Target, large ribosomal subunit protein uL18: MSTTAIKRESRLKRKRRIRKKLSGTPERPRLSVFRSSRHIYAQIVDDISGHTLIAASSLEKTSKEQNDLKNNVAMARFVGKLVGERAVEKGIQSVVFDRNGFLYHGRVRAVSEGAREAGLIF

Starting design, a 68-residue minibinder: GPSEGEMPFRFEISKSLSKDEAKAKALEQFKEVMPEFAGNVNVKRITAEDEIINGRPRWVVLLPVRTD

A model of the two together, with the target as the first chain:
């Protein structure tokens, strides 16, 4: 193995990412959003126990069956509503919203709006 | 179609676990909340990176989930 390949790999791995984020509790778990170019998901996390309690995504059959969703923002709102409905069914009333480094507009904002439509408070 | 790729699902796991244990834990959590997609995880491409979150070291585990 060449010394140059080893040095390059080591250099790429030296930069440790440092993040400060909102932390969820069992009483107010963290609603986190992640998006790619084609899909979006949301998860609700209890950061004390380290467990993801609820998730929903644009990949699911229920999301894909929404024939009237014309764009990614509408799909994101539906995913937000879906994760919110699941949370309410499990007795979760209140969350802290974590945009996970994304700007609060477009699809990320739509997820929060959908979750509020389902009854989540934040 | 336009959904041939993989979508990463992200989990933050305690550094009290080894890297391999953290990957297994994240997979377990994913199966609990997204059971429909348990078979869609590309287990050979699961990654775990060491990050500091709120002043604490964490494994950030990414599960690549096939979208079709």
């Amino acid at each position: 193995m060449s010394t140059t390949a080893i040095k390059r790999e080591s250099r790429l791995k030296r930069k440790r990412r440092i993040r400060k984020k909102l932390s969820g509790t069992p009483e107010r778990p963290r609603l986190s959003v992640f998006r790619s170019s084609r899909h979006i998901y949301a998860q609700i996390v209890d950061d004390i126990s380290g467990h993801t309690l609820i998730a929903a995504s644009s990949l699911e059959k229920t999301s894909k069956e929404q024939n009237d969703l014309k764009n990614n923002v509408a799909m994101a709102r539906f995913v937000g509503k879906l994760v919110g409905e699941r949370a309410v069914e499990k007795g979760i009333q209140s969350v802290v919203f974590d945009r996970n480094g994304f700007l609060y507009h477009g699809r990320v904002r739509a997820v929060s709006e959908g979750a509020r439509e389902a009854g989540l408070i934040f | 179609g336009p959904s041939e790729g993989e979508m990463p699902f992200r989990f933050e796991i305690s550094k009290s676990l080894s890297k391999d244990e953290a990957k297994a834990k994240a997979l377990e959590q994913f199966k609990e909340v997204m059971p429909e997609f348990a078979g869609n995880v590309n287990v050979k491409r699961i990654t775990a990176e060491d990050e500091i979150i709120n002043g604490r070291p964490r494994w950030v585990v990414l599960l690549p989930v096939r979208t079709d």

The binder's first strand lay along target Tyr41 and Gln43, with backbone hydrogen bonds to both. Its helices covered the target stretch from Gly50 to Glu60, and its second strand reached a basic region around target Arg19 and Lys21. All structures and binding outcomes here were computed, and none came from an assay.

Each mutant was built on the best design so far, the working design, and compared with it. Substituted positions always belong to the binder.

## Mutant 1: M34E

Met34, in a binder loop, packed against target Ala55 and Glu60. The predicted verdict on M34E was strongly detrimental. No reliable bound pose emerged, so there were no new contacts to explain why this background did not accept the acid.

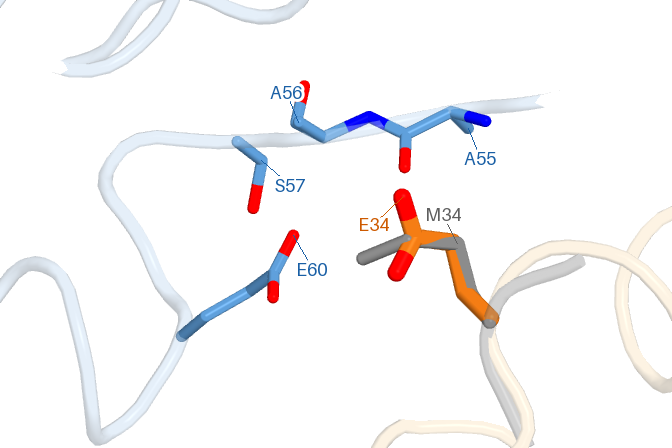
M34E laid onto the earlier pose near target Ala55 and Glu60, with the old side chain gray, the new one orange and target residues blue. Here and below, any dashes link polar atoms that lie close in one sampled model; a bond that most other predictions lack is treated as absent in the text.

## Mutant 2: F9T

Phe9, on the first strand, rested against target Tyr41. With F9T installed, the binder was predicted to be far inferior. The model could not place it with confidence. Small, polar threonine probably could not supply the ring's hydrophobic surface.

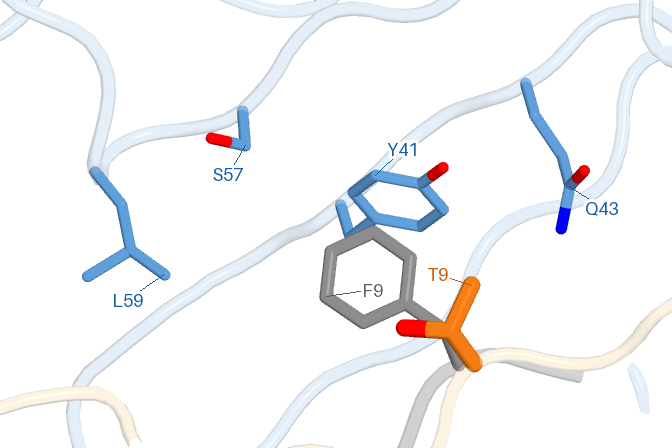
F9T with target Tyr41, Gln43, Ser57 and Leu59.

## Mutant 3: R10K and F11Y

Arg10 made backbone hydrogen bonds to target Tyr41 and Gln43 and sat near the like-charged Lys21, while Phe11 packed on target Thr52. This mutant was predicted to bind much less tightly than the working design. Both substitutions were conservative, and without a dependable pose neither could be singled out.

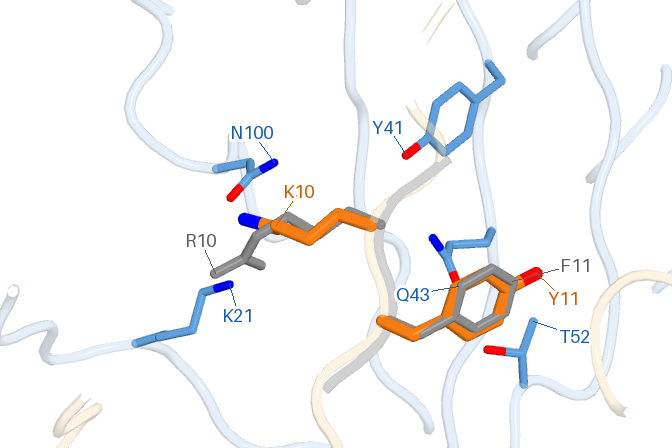
R10K and F11Y laid onto the earlier pose, near target Lys21, Tyr41, Gln43 and Thr52.

## Mutant 4: M34I

Isoleucine replaced the Met34 that touched target Ala55 and Glu60. The computed verdict was detrimental. Ile34 reached only Ala55, and binder Glu12 lost its salt bridge to target Lys21. A shorter, branched side chain probably spanned this site less well.

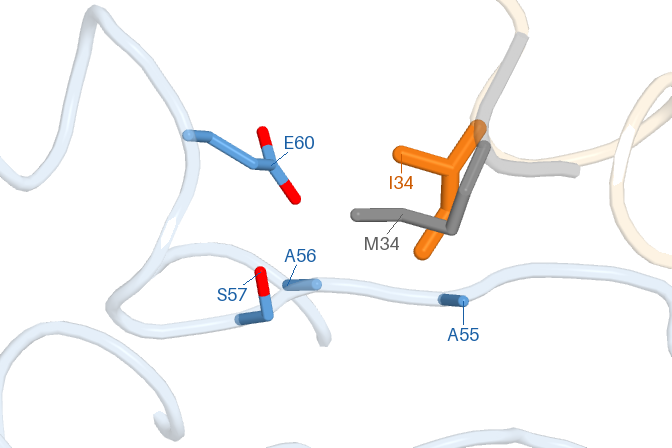
M34I with target Ala55, Ala56, Ser57 and Glu60.

## Mutant 5: R10H and N54Q

Arg10 paired with the target strand near Lys21, and the loop residue Asn54 hydrogen-bonded to the backbone of target Arg19 and Lys21. With R10H and N54Q installed, the binder was predicted to be superior, and it became the working design.

His10 kept the backbone pairing, added a hydrogen bond to target Tyr41 and packed on target Phe34. Gln54 bonded to target Ser23 and the Arg19 backbone and packed on Lys20. Binder Glu12 switched its salt bridge from target Lys21 to Arg19. Less charge repulsion or glutamine's longer reach could have helped, but they were not separated.

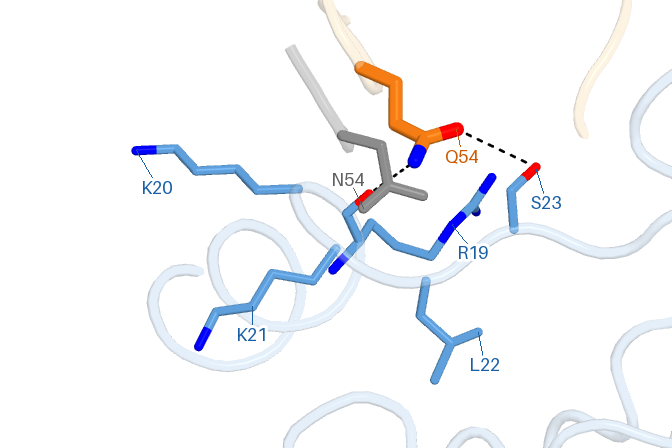
N54Q with target Arg19, Lys20, Lys21 and Ser23.

## Mutant 6: F11N and F37L

Phe11 packed on target Thr52, and Phe37, in the second helix, on target Leu59 and Glu60. The mutant was predicted to bind about as tightly as the working design and was not kept. Asn11 hydrogen-bonded to Thr52, while Leu37 touched only Leu59. Apparently neither ring was essential.

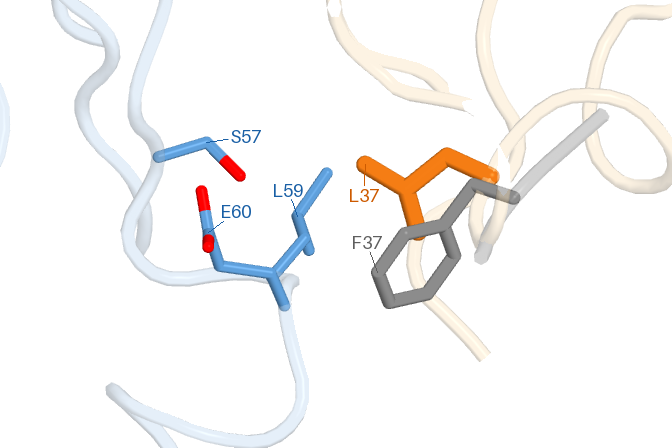
F37L with target Ser57, Leu59 and Glu60.

## Mutant 7: F37V

Here the Phe37 lying against target Leu59 and Glu60 was changed alone. The predicted verdict was beneficial, and F37V was carried forward. Valine kept both contacts, and binder Met34 gained packing on target Ala56. A compact hydrophobe may have let this region settle closer.

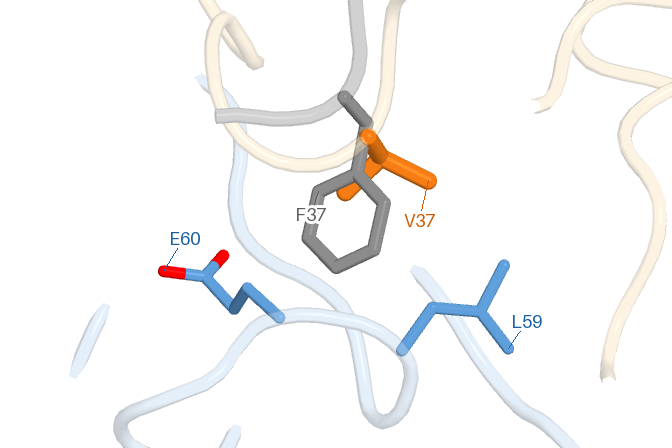
F37V with target Leu59 and Glu60.

## Mutant 8: S3Q and M34E

Ser3 had no steady target contact, and Met34 now packed on target Ala55, Ala56 and Glu60. With S3Q and M34E installed, the binder was predicted to be equivalent, so the working design stood.

Gln3 made no steady contact either. Glu34 kept the packing and hydrogen-bonded to the side chain and backbone of target Ser57, perhaps offsetting repulsion from Glu60. The contrast with mutant 1 suggested that the effect of M34E depended on the surrounding sequence.

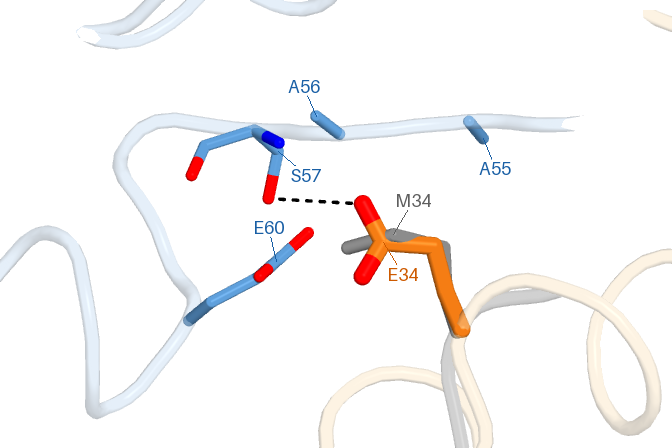
M34E with target Ala55, Ala56, Ser57 and Glu60.

## Mutant 9: H10R and N40R

His10 held the backbone pairing with target Tyr41 and Gln43, while Asn40 had no steady partner. The mutant was predicted to bind about as tightly as the working design and was set aside. Arg10 kept the pairing and packed on target Lys15, though close to its charge and those of Arg19 and Arg30. Arg40 sat near target Lys64. These like charges seemed to cost little overall.

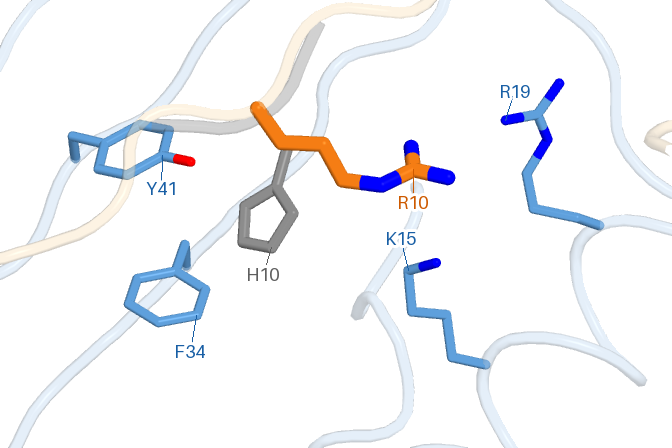
H10R with target Lys15, Arg19, Phe34 and Tyr41.

## Mutant 10: H10R, M34E and R58W

His10 paired with the target strand, Met34 covered target Ala55, Ala56 and Glu60, and Arg58, on the third strand, only grazed target Asp47. The computed verdict was beneficial, and all three substitutions entered the working design.

Arg10 retained the pairing, Glu34 again bonded to target Ser57, and Trp58 packed on target Gly50. Binder Arg56 also gained a hydrogen bond to the backbone of target Ile48. Glycine leaves backbone exposed for a flat ring to cover, which made Trp58 a plausible contributor, but it was never tested alone.

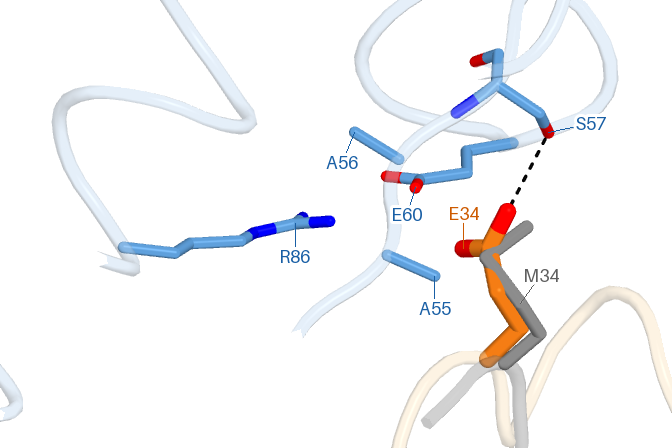
M34E with target Ala55, Ala56, Ser57, Glu60 and Arg86.

## Mutant 11: F9L and V37L

Phe9 by now touched target Tyr41, Ser57 and Leu59, and Val37 touched target Leu59 and Glu60. With F9L and V37L installed, the binder was predicted to be equivalent, and neither was kept. Leu9 packed on target Phe34 and Tyr41, and Leu37 on Leu59 alone. A sizeable aliphatic side chain could apparently stand in for the ring at position 9.

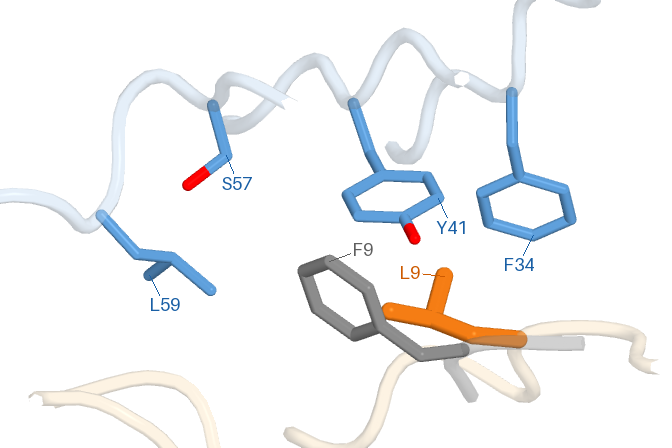
F9L with target Phe34, Tyr41, Ser57 and Leu59.

## Mutant 12: F9A and V33I

Phe9 covered target Tyr41, Ser57 and Leu59, while Val33, in the first helix, sat on target Thr52, Ile54 and Ala55. The mutant was predicted to bind far less tightly than the working design, with no trustworthy pose. Lost bulk at position 9 would fit the F9T result, though crowding by Ile33 was also possible.

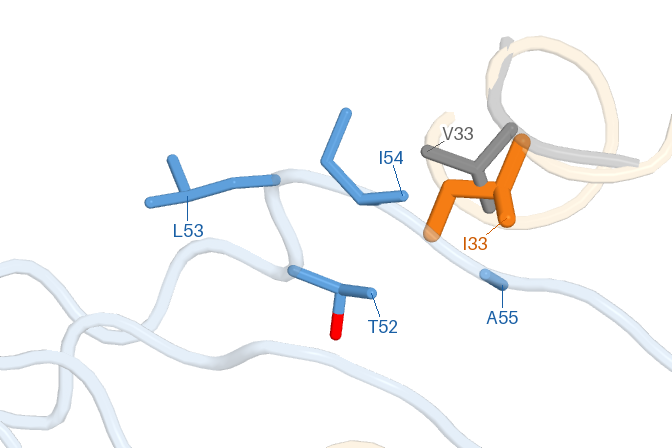
V33I laid onto the earlier pose, near target Thr52, Ile54 and Ala55.

## Mutant 13: E12D and E36D

Glu12 formed salt bridges with target Arg19 and Arg30, close to Asp47, and Glu36 hydrogen-bonded to the backbone of target Lys61. The predicted verdict was strongly detrimental, and the pose was uncertain. Aspartate keeps the charge but is one methylene shorter, so lost reach at either position may have mattered.

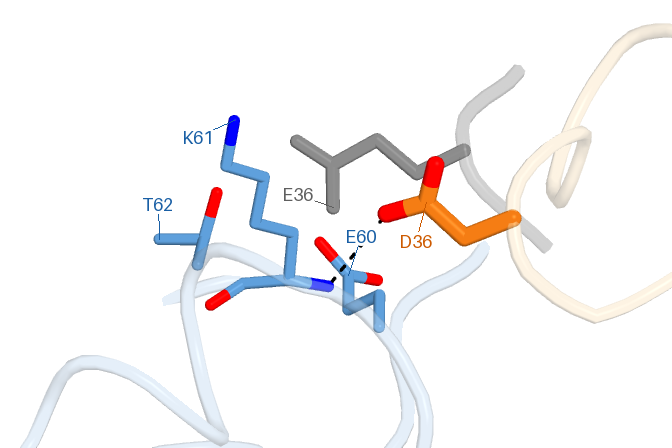
E36D with target Glu60, Lys61 and Thr62.

## Mutant 14: E12Q and E34M

Glu12 bridged target Arg19 and Arg30, and Glu34 bonded to target Ser57 beside Glu60. With E12Q and E34M installed, the binder was predicted to be equivalent, so both glutamates stayed. Gln12 hydrogen-bonded to target Arg30 and Asp47, and Met34 packed on target Ala55, Ala56, Ser57 and Glu60. Length may have counted for more than charge at both positions.

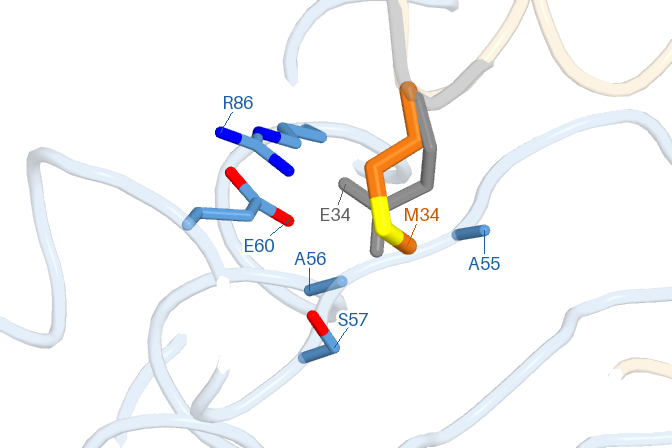
E34M with target Ala55, Ala56, Ser57, Glu60 and Arg86.

## Mutant 15: P8D and W58P

Pro8 packed on target Phe34 and made a backbone hydrogen bond to Tyr41, while Trp58 covered target Gly50. The mutant was predicted to bind much less tightly than the working design. Asp8 kept the hydrogen bond but lost the packing, and Pro58 had no steady contact. Either loss could have hurt, and proline may also have disturbed the third strand.

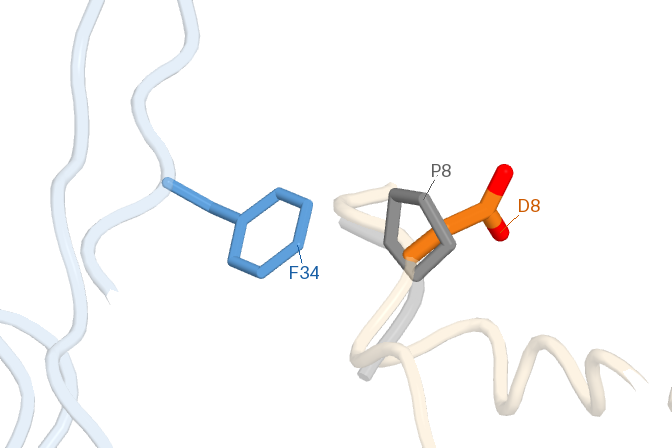
P8D with target Phe34.

## Mutant 16: P2D and E4W

Pro2 and Glu4, in the N-terminal loop, had no steady target contacts. The computed verdict on this pair was strongly detrimental. Neither new residue engaged the target, yet the pose shifted, and binder Pro8 and Phe9 lost their contacts with target Tyr41. The local contacts did not explain the shift.

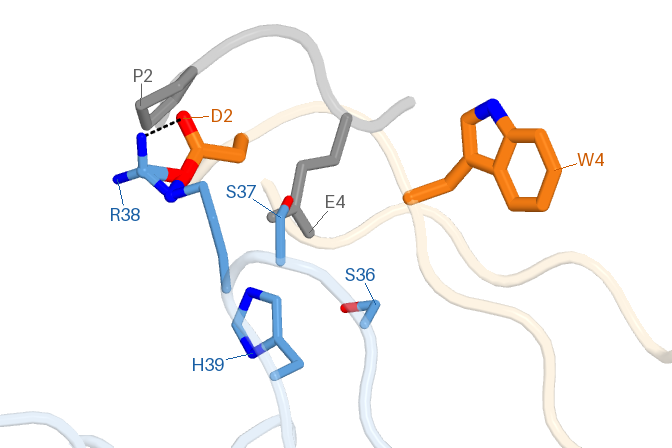
P2D and E4W with target Ser36, Ser37, Arg38 and His39.

## Mutant 17: E4Y and I53Y

Glu4 had no steady partner, and Ile53, on the second strand, packed on target Arg19. With E4Y and I53Y installed, the binder was predicted to be far inferior. Tyr4 stayed unengaged and Tyr53 still touched Arg19, but the pose moved and binder Pro8 lost its bond to target Tyr41. Which tyrosine was responsible remained unclear.

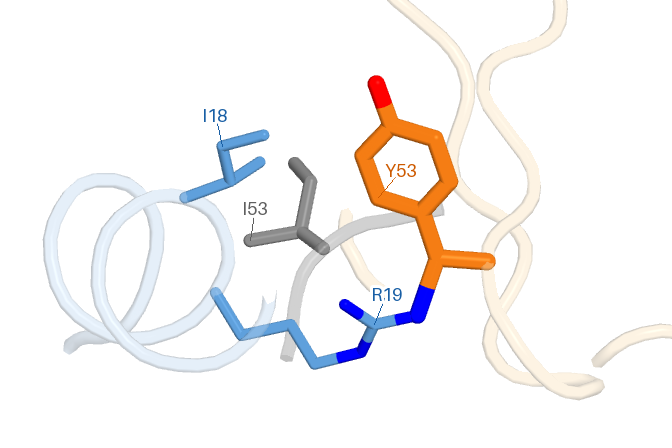
I53Y with target Ile18 and Arg19, the old binder laid onto the new pose.

## Mutant 18: E4S

The unengaged Glu4 was changed alone. This mutant was predicted to bind about as tightly as the working design and was not kept. Ser4 also lacked a steady contact. The charge therefore seemed dispensable, leaving aromatic bulk or the accompanying substitutions as suspects in mutants 16 and 17.

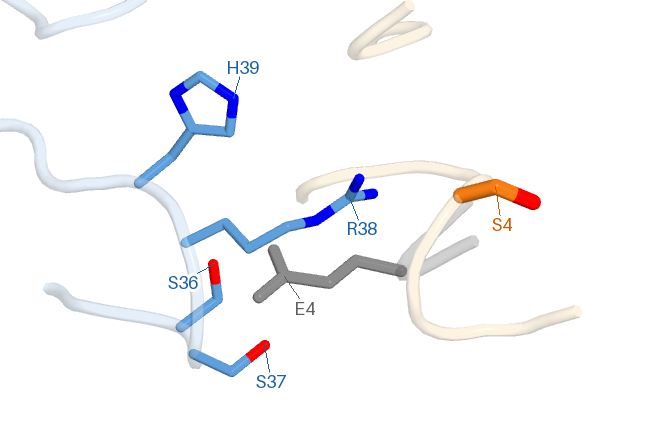
E4S with target Ser36, Ser37, Arg38 and His39.

## Mutant 19: M7Q and W58N

Met7 lay among target Phe34, His39, Tyr41 and Leu59, and Trp58 covered target Gly50. The predicted verdict was strongly detrimental. Gln7 hydrogen-bonded to target Ser36 and kept His39 and Leu59, but lost Phe34 and Tyr41. Asn58 made no steady contact, and binder Arg56 lost its bond to target Ile48. Shedding hydrophobic surface at one or both sites was the likely cost.

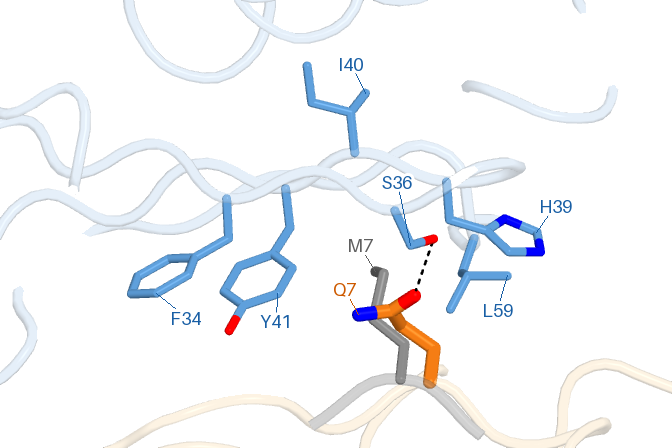
M7Q with target Phe34, Ser36, His39, Tyr41 and Leu59.

## The final design and what the target favored

The best design overall was mutant 10: GPSEGEMPFRFEISKSLSKDEAKAKALEQFKEVEPEVAGNVNVKRITAEDEIIQGRPWWVVLLPVRTD

It differed from the start by M34E, F37V, N54Q and R58W, with position 10 back at arginine. It was predicted to bind far better than the starting design, with a confidently modelled interface.

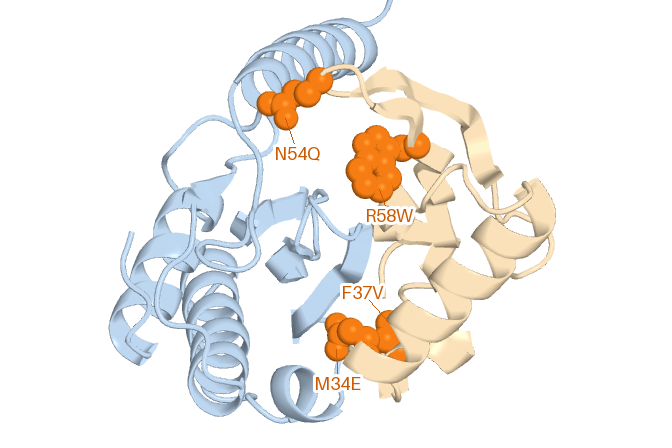
The final complex, with the target pale blue, the binder pale orange and side chains that differ from the start as orange spheres.

The predictions favored a binder strand paired with target Tyr41 and Gln43, with Met7, Pro8 and a large hydrophobe at position 9 covering the patch formed by target Phe34, Tyr41 and Leu59. They also favored compact valine at position 37 against target Leu59 and Glu60. Val33 over target Thr52 to Ala55 and Trp58 over target Gly50 looked worth keeping, though neither was tested alone.

Long, unbranched side chains suited position 34, beside target Ala55 to Glu60, where methionine worked and glutamate did in later backgrounds. At the target's basic edge, the better designs had glutamate or glutamine at position 12 facing Arg30, and glutamine at 54 bonding to the backbone around Arg19.

The predictions argued against a small residue at position 9 and isoleucine at 34. Less certainly, because these came in pairs, they argued against aspartate at 8, 12 or 36, glutamine at 7, aromatics at 4 or 53, and proline or asparagine at 58.